The target was MESH1 (guanosine-3',5'-bis(diphosphate) 3'-pyrophosphohydrolase), from Opisthokonta.

Target sequence: MSSDSVLLLETAHFAAEKHKNQRRKDPEGTPYINHPIGVARILSHEGGVTDIEVLQAALLHDTVEDTDTSFAELEAAFGPKVARIVREVTDDKTLAKQERKRQQVEHAPHCSHQAKLVKLADKLYNLRDLNRCTPTGECFCGY

Starting minibinder: RDKKKKKKKKEDKDEDDEFEYDYEYLLKEFLKTWRKERRRLRKRKKSSGSSKERRKRFKKFEESFKEVFREILEELRQ

The predicted pose of the binder on its target:
């Protein structure tokens, strides 16, 4: 069994390679990899989350949405549970706008509690990221 | 109930209790950060740009928070 440190570094390396040409939309063009690392840091350092698969999913949570990564690739590299958490986070973002409003009654608990942790940490990171934006007239982070 | 002893004894079923505690922590941090950022945006209104543009940014910030908070409440209901 690999140690958690090894698993996190392997996962971070994978995410960094996938996001290597992607930038945040802030005025400085911050490397995108800072976002998934920051989300994982919120969960582990601040939240005390020790579930390694949640932390791996946080590191990977934008790879399918923003890169050419597939869920099959994630499953092969990191196992089915990590891939499922990433799928749950990704599907919630992409399916959700009109269907969340229409399907409020039909939203049985499809979203695991692991995915809910990642989603909330993602929102917290983005809210805090507004503090980094230079006051240029509009905050490009969208909060 | 014994405060010194974990009342939550079931190994697999205790996962939901751990989620509830971790989620509540993150929610409290989100609300705390929201209040801090809201105050920060109010202060900046006087130092940059026109008052109409600052008011637009603040209104967008409030609208974005309402959407995020509604999503959080929906997650808690389930």
């Amino acid at each position: 069994m690999s140690s958690d440190s090894v698993l996190l570094l392997e996962t971070a390396h994978f995410a960094a390679e996938k996001h290597k040409n992607q930038r945040r939309k802030d005025p400085e063009g911050t490397p995108y990899i800072n976002h998934p690392i920051g989300v994982a840091r919120i969960l582990s350092h601040e939240g005390g989350v020790t579930d390694i698969e949640v932390l791996q999913a946080a590191l990977l949570h934008d790879t399918v949405e923003d890169t050419d990564t597939s869920f099959a690739e994630l499953e092969a590299a990191f196992g089915p549970k990590v891939a499922r958490i990433v799928r749950e986070v990704t599907d919630d973002k992409t399916l959700a706008k009109q269907e969340r409003k229409r399907q409020q009654v039909e939203h049985a608990p499809h979203c695991s509690h692991q995915a809910k942790l990642v989603k909330l940490a993602d929102k917290l990171y983005n809210l805090r990221d507004l503090n980094r934006c230079t006051p240029t007239g509009e905050c490009f982070c969208g909060y | 109930r014994d405060k010194k002893k974990k009342k939550k004894k079931k190994e697999d079923k205790d996962e939901d209790d751990e989620f509830e505690y971790d989620y509540e922590y993150l929610l409290k941090e989100f609300l705390k950060t929201w209040r801090k950022e809201r105050r920060r945006l109010r202060k900046r209104k006087k130092s940059s740009g026109s008052s109409k543009e600052r008011r637009k940014r603040f209104k967008k910030f409030e609208e974005s928070f309402k959407e995020v908070f509604r999503e959080i409440l929906e997650e808690l209901r389930q």

All structures and binding effects here were predicted by a model, and experiments might show something different.

The first candidate changed R to Q at position 44 and E to R at position 74, and was predicted to bind worse than the starting design. Binder R44, in helix 2, had rested against the target's P135, while E74, in helix 3, had only grazed target R100. An arginine there may have been repelled by R100, but the candidate could not be placed reliably on the target, so the cause stayed uncertain. The starting design remained the current lead.

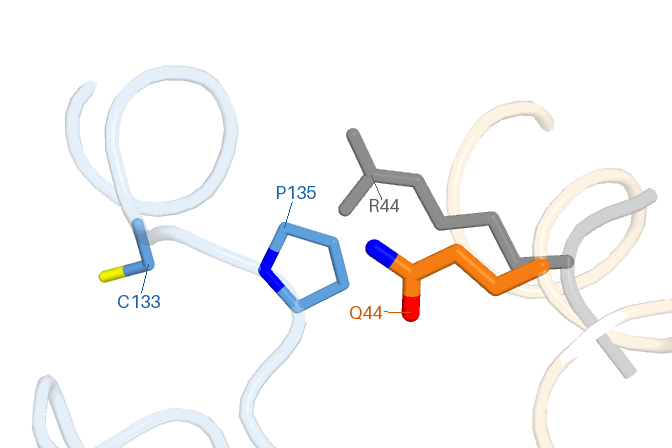
R to Q at position 44, overlaid on the earlier pose near target C133 and P135, with the old side chain gray, the new one orange and target residues blue. These views use one predicted model apiece and draw its polar contacts as dashes; the text counts only contacts that most of the models share.

Changing S to R at position 64 and E to I at position 75 brought a predicted gain. In helix 3, binder E75 had formed a salt bridge with target K119 but also sat near the like-charged D92. Isoleucine gave up the bridge and lay against target K116, K119 and L120, which plausibly relieved repulsion and suited the hydrocarbon stems of the lysines. Binder R64 reached target F140, whereas serine had made no lasting contact. The binder also repositioned, so the credit could not be divided. This became the current lead.

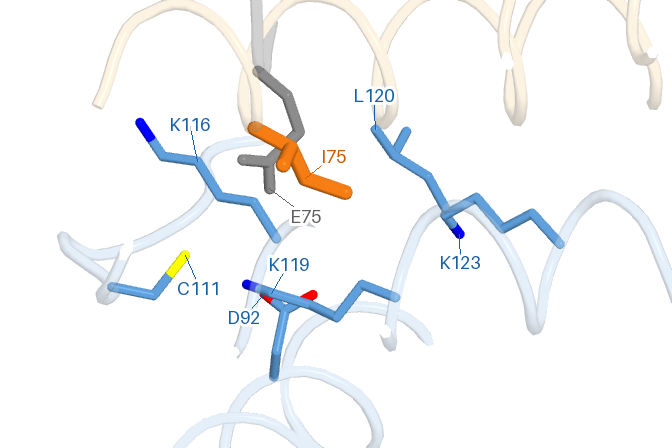
E to I at position 75, with target D92, K116, K119 and L120.

Predicted affinity was higher after changing D to Q at position 22, E to D at position 37 and F to R at position 61. Binder Q22 kept aspartate's contact with target V49 and added a hydrogen bond to the G48 backbone. Binder D37 hydrogen-bonded to target N131, which glutamate had only brushed, and R61 met target F140, where phenylalanine had skimmed L130. The binder settled differently, and any of these contacts could have helped. All three changes were carried forward.

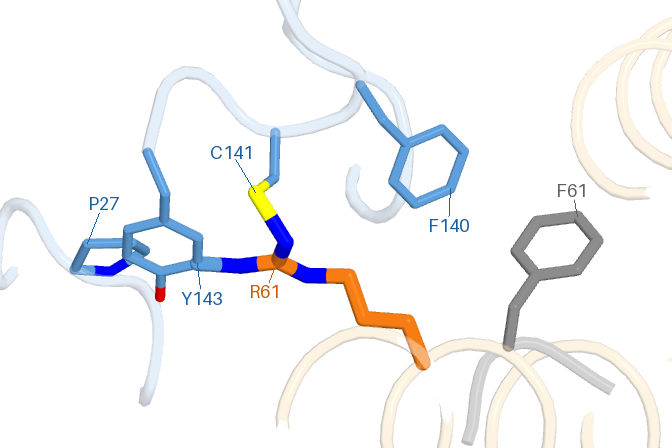
F to R at position 61, with the old binder overlaid on the new pose near target F140, C141 and Y143.

The next candidate changed F to I at position 19, L to S at position 26 and L to M at position 27, with a large predicted loss. In helix 2, binder F19 had covered target H113, K116 and L117, and L26 had leaned on target L120, which L27 hardly reached. No dependable pose emerged. Removing an aromatic ring and putting a small polar residue against a leucine probably both weakened the hydrophobic face. The changes were dropped.

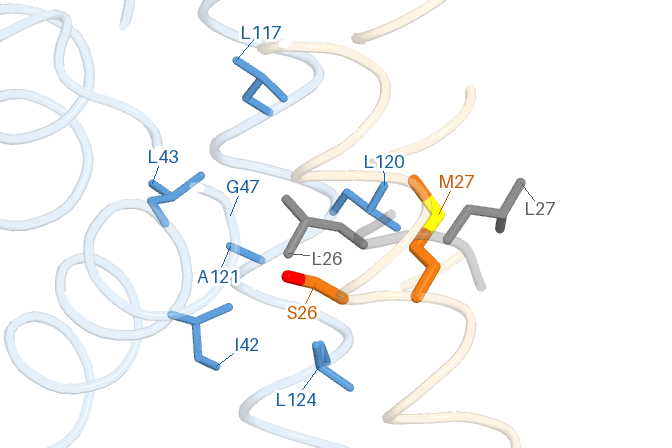
L to S at position 26 and L to M at position 27, overlaid on the earlier pose near target L117, L120 and L124.

With F to Y at position 19 and F to L at position 30, the design ranked worse. Binder Y19 retained target H113 and L117 but lost K116, and binder L30 retained target K123 and L124 but lost L127. Leucine may have filled the hydrophobic surface less fully than phenylalanine, although contacts also changed elsewhere and neither change was tested alone. The current lead stood.

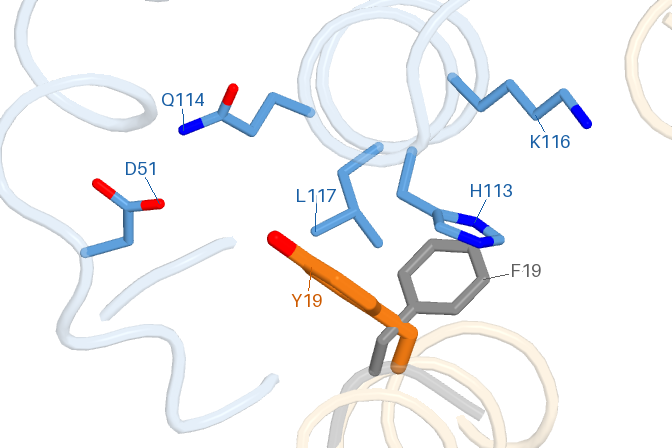
F to Y at position 19, with target H113, K116 and L117.

Changing Y to K at position 25 and L to M at position 73 was predicted to impair binding. Binder Y25 had lain across target E46 and G47, while lysine touched only G47 and formed no salt bridge with E46. Position 73 stayed clear of the target with either residue. The broad ring seemed to suit this spot better than a flexible positive chain, though an effect of methionine on the binder's fold remained possible. Neither change was kept.

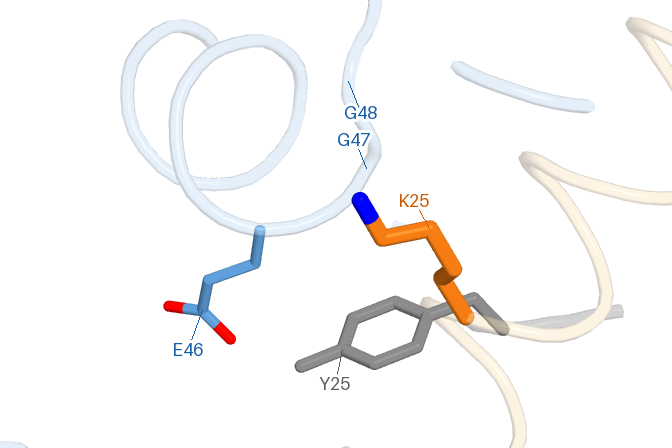
Y to K at position 25, with target E46, G47 and G48.

A candidate with F to W at position 19 and T to E at position 33 was predicted to bind better. Binder T33 had touched only target L127. Glutamate kept that contact and added a salt bridge to target R128 and hydrogen bonds to N131, its length apparently letting it cross the leucine to reach polar partners. Binder W19 held target H113 and L117 and exchanged K116 for Q114. Binder Y23 and Y25 gained hydrogen bonds to target H113 and E46, respectively, while Q22 lost its bond to G48 and R61 left F140. The pair entered the current lead together.

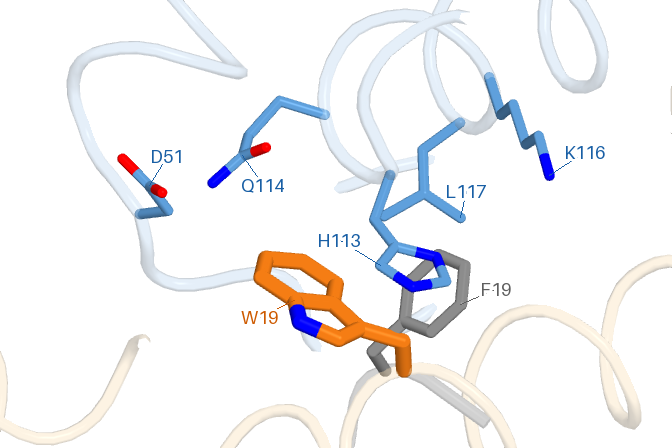
F to W at position 19, with target H113, Q114, K116 and L117.

Predicted affinity was far lower with Y to V at position 23, F to L at position 58 and V to Y at position 68. Binder Y23 had hydrogen-bonded to target H113 and spanned K116, L117 and L120, but valine merely grazed L120. Binder L58 lost phenylalanine's contact with target P135, and Y68 lost valine's hold on target K123 and L127. The binder moved, perhaps because two positions had lost bulk while a third had gained too much. The candidate was set aside.

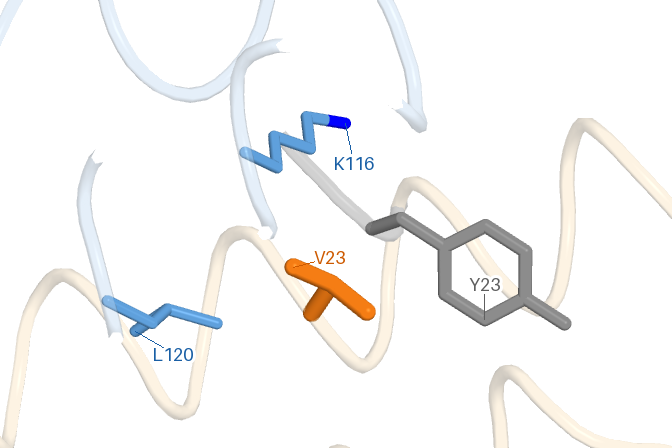
Y to V at position 23, with the old binder overlaid on the new pose near target K116 and L120.

Changing E to D at position 33 and F to L at position 65 gave a large predicted loss. Binder D33 kept the charge but none of glutamate's contacts with target L127, R128 and N131, suggesting that reach mattered. Binder F65 had covered target L127 and L130, whereas leucine scarcely met L127. In the altered pose, binder F30 also came off target L120 and L124. The current lead was retained.

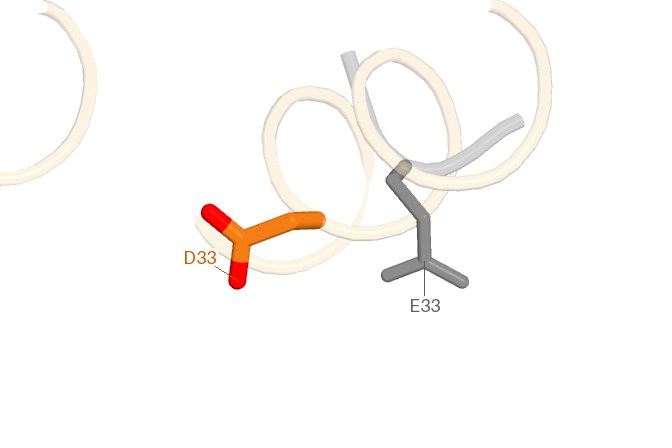
E to D at position 33, with the old binder overlaid on the new pose and no target residue near enough to draw.

The design ranked far worse with Y to K at position 25, F to V at position 30 and I to Q at position 72. Binder K25 hydrogen-bonded to the backbone of target E46 but lacked tyrosine's broad contact with E46 and G47. Binder V30 still touched target L120 and L124, presumably covering less of them. Binder I72 had sat against target K123 and L127, and glutamine left both as the binder shifted. Thinner hydrophobic coverage was a likely cause, and none of the changes was adopted.

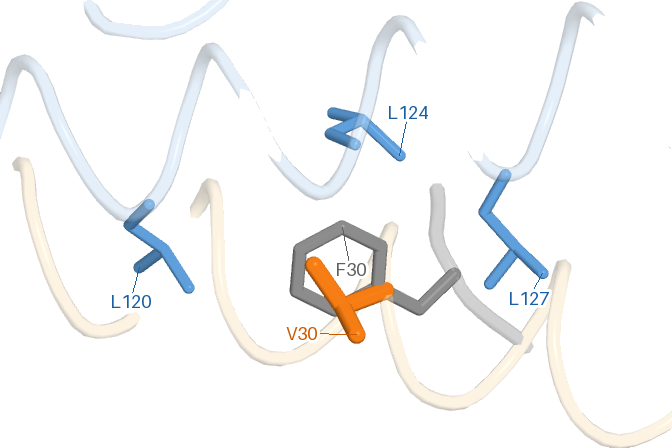
F to V at position 30, with target L120, L124 and L127.

Changing W to K at position 19 and F to P at position 30 was predicted to impair binding severely. The binder lost the rings that had covered target H113, Q114 and L117 at one end and L120 and L124 in the middle, and its placement became unreliable. Proline, which cannot donate a backbone hydrogen bond, may also have distorted helix 2. Both changes were discarded.

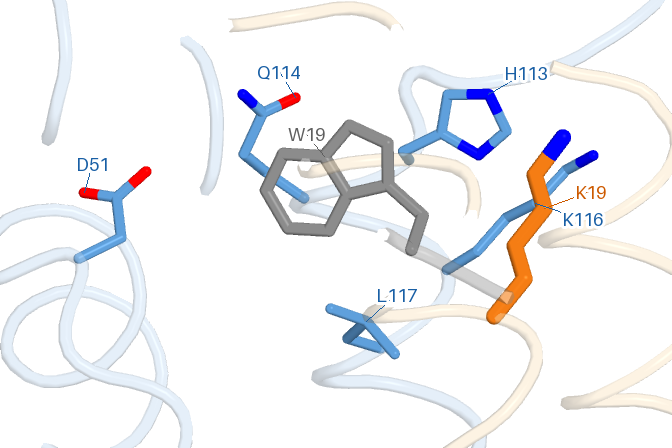
W to K at position 19, overlaid on the earlier pose near target H113, Q114 and L117.

Another candidate combined R to N at position 54, F to E at position 65 and V to I at position 68, and was predicted to bind far worse. Binder N54 gave up only a glancing contact with target P135. Binder E65 put a charge where a ring had covered target L127 and L130, and made little contact itself. Binder I68 only brushed target K123 and L130, where valine had fitted against K123 and L127. Loss of the ring seemed the likeliest cause, though it was not isolated. The current lead stayed.

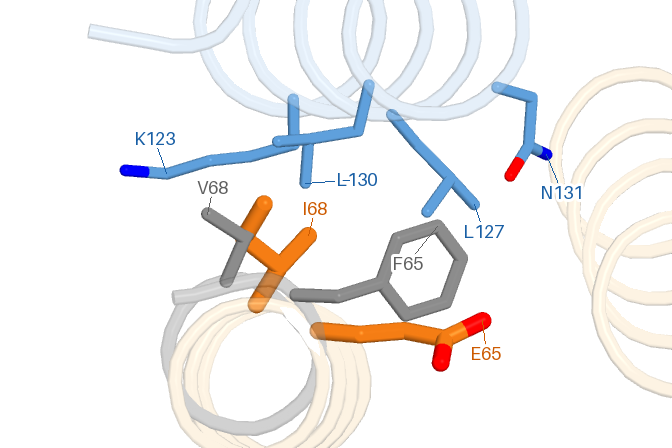
V to I at position 68 and F to E at position 65, with target K123, L127 and L130.

A large predicted loss followed D to T at position 37 and I to Q at position 72. Binder T37 actually made more contact than aspartate had, touching target L127 and F140 and hydrogen-bonding to N131. Binder Q72 kept target K123 but lost L127, and the rearranged complex lacked the hydrogen bonds from binder Y23 and Y25. Both candidates carrying Q72 fared badly, which suggested that this position needed a nonpolar side chain. The pair was not kept.

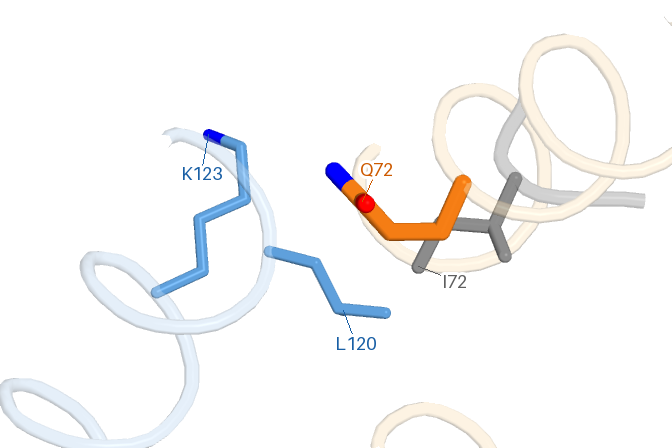
I to Q at position 72, with the old binder overlaid on the new pose near target L120 and K123.

With K to Q at position 6 and L to G at position 26, predicted affinity was much lower. Binder K6, in helix 1, had made no consistent target contact, so suspicion fell on glycine, which removed the side chain resting on target L120 and tends to destabilize helices. As with serine at this position, no trustworthy pose was found. The current lead was unchanged.

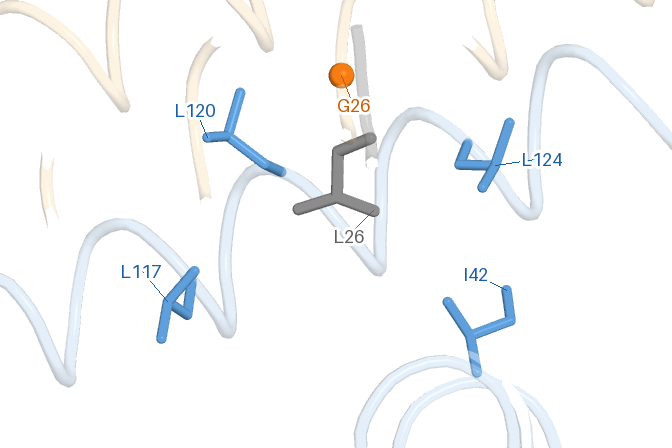
L to G at position 26, overlaid on the earlier pose near target L117, L120 and L124.

Changing E to D at position 33 and L to F at position 76 ranked far worse. Aspartate again shortened the binder side chain that had reached target R128 and N131, while phenylalanine enlarged one that had fitted against target L120. Lost reach, crowding or both could have been responsible, but the pose was too uncertain to tell. Neither change went forward.

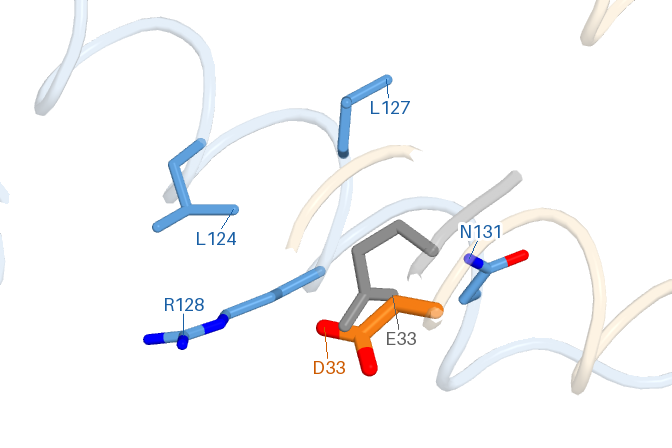
E to D at position 33, overlaid on the earlier pose near target L127, R128 and N131.

Changing E to R at position 15 and R to E at position 54 was predicted to improve binding. Binder position 15 made no lasting target contact before or after, and E54 lost arginine's faint touch on target P135. Binder R61 gained a contact with target L130, but the contacts did not clearly explain the result. Both changes were kept.

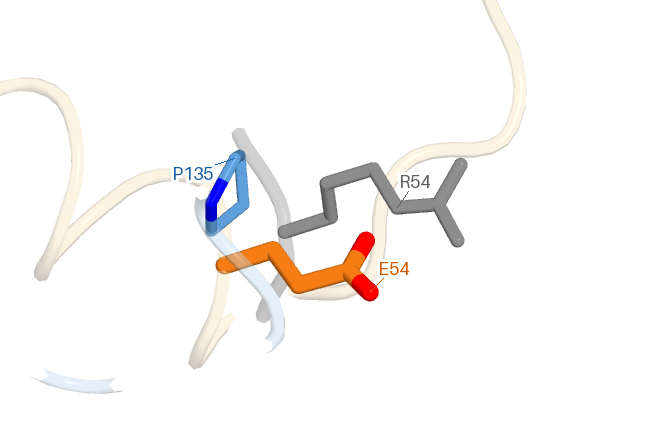
R to E at position 54, with target P135.

That candidate was the best overall, with a confidently modelled interface and far higher predicted affinity than the start.

Final sequence: RDKKKKKKKKEDKDRDDEWEYQYEYLLKEFLKEWRKDRRRLRKRKKSSGSSKEERKRFKKREERFKEVFREILEILRQ

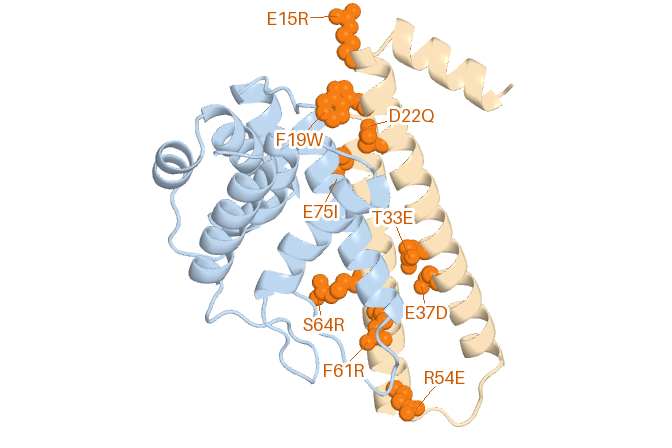
The final complex, with the target pale blue, the binder pale orange and side chains that differ from the start as orange spheres.

The predictions favored covering the target's L117, L120, L124, L127 and L130 with nonpolar side chains from two binder helices. On helix 2, that meant aromatic W19 and Y23 near target H113 and L117, with L26 and F30 over L120 and L124. On helix 3, it meant F65, a compact V68, and aliphatic I72, I75 and L76, lying along the target's leucines and the stems of K116, K119 and K123. At the edges, they favored binder Y25 against target E46 and G47, and a full-length glutamate at position 33 reaching R128 and N131.

Since changes always came in groups, these preferences were inferences. The predictions argued against shrinking the binder's aromatic residues, shortening E33, enlarging V68 or L76, placing polar residues at positions 26, 65 or 72, and putting glycine or proline in the middle of helix 2.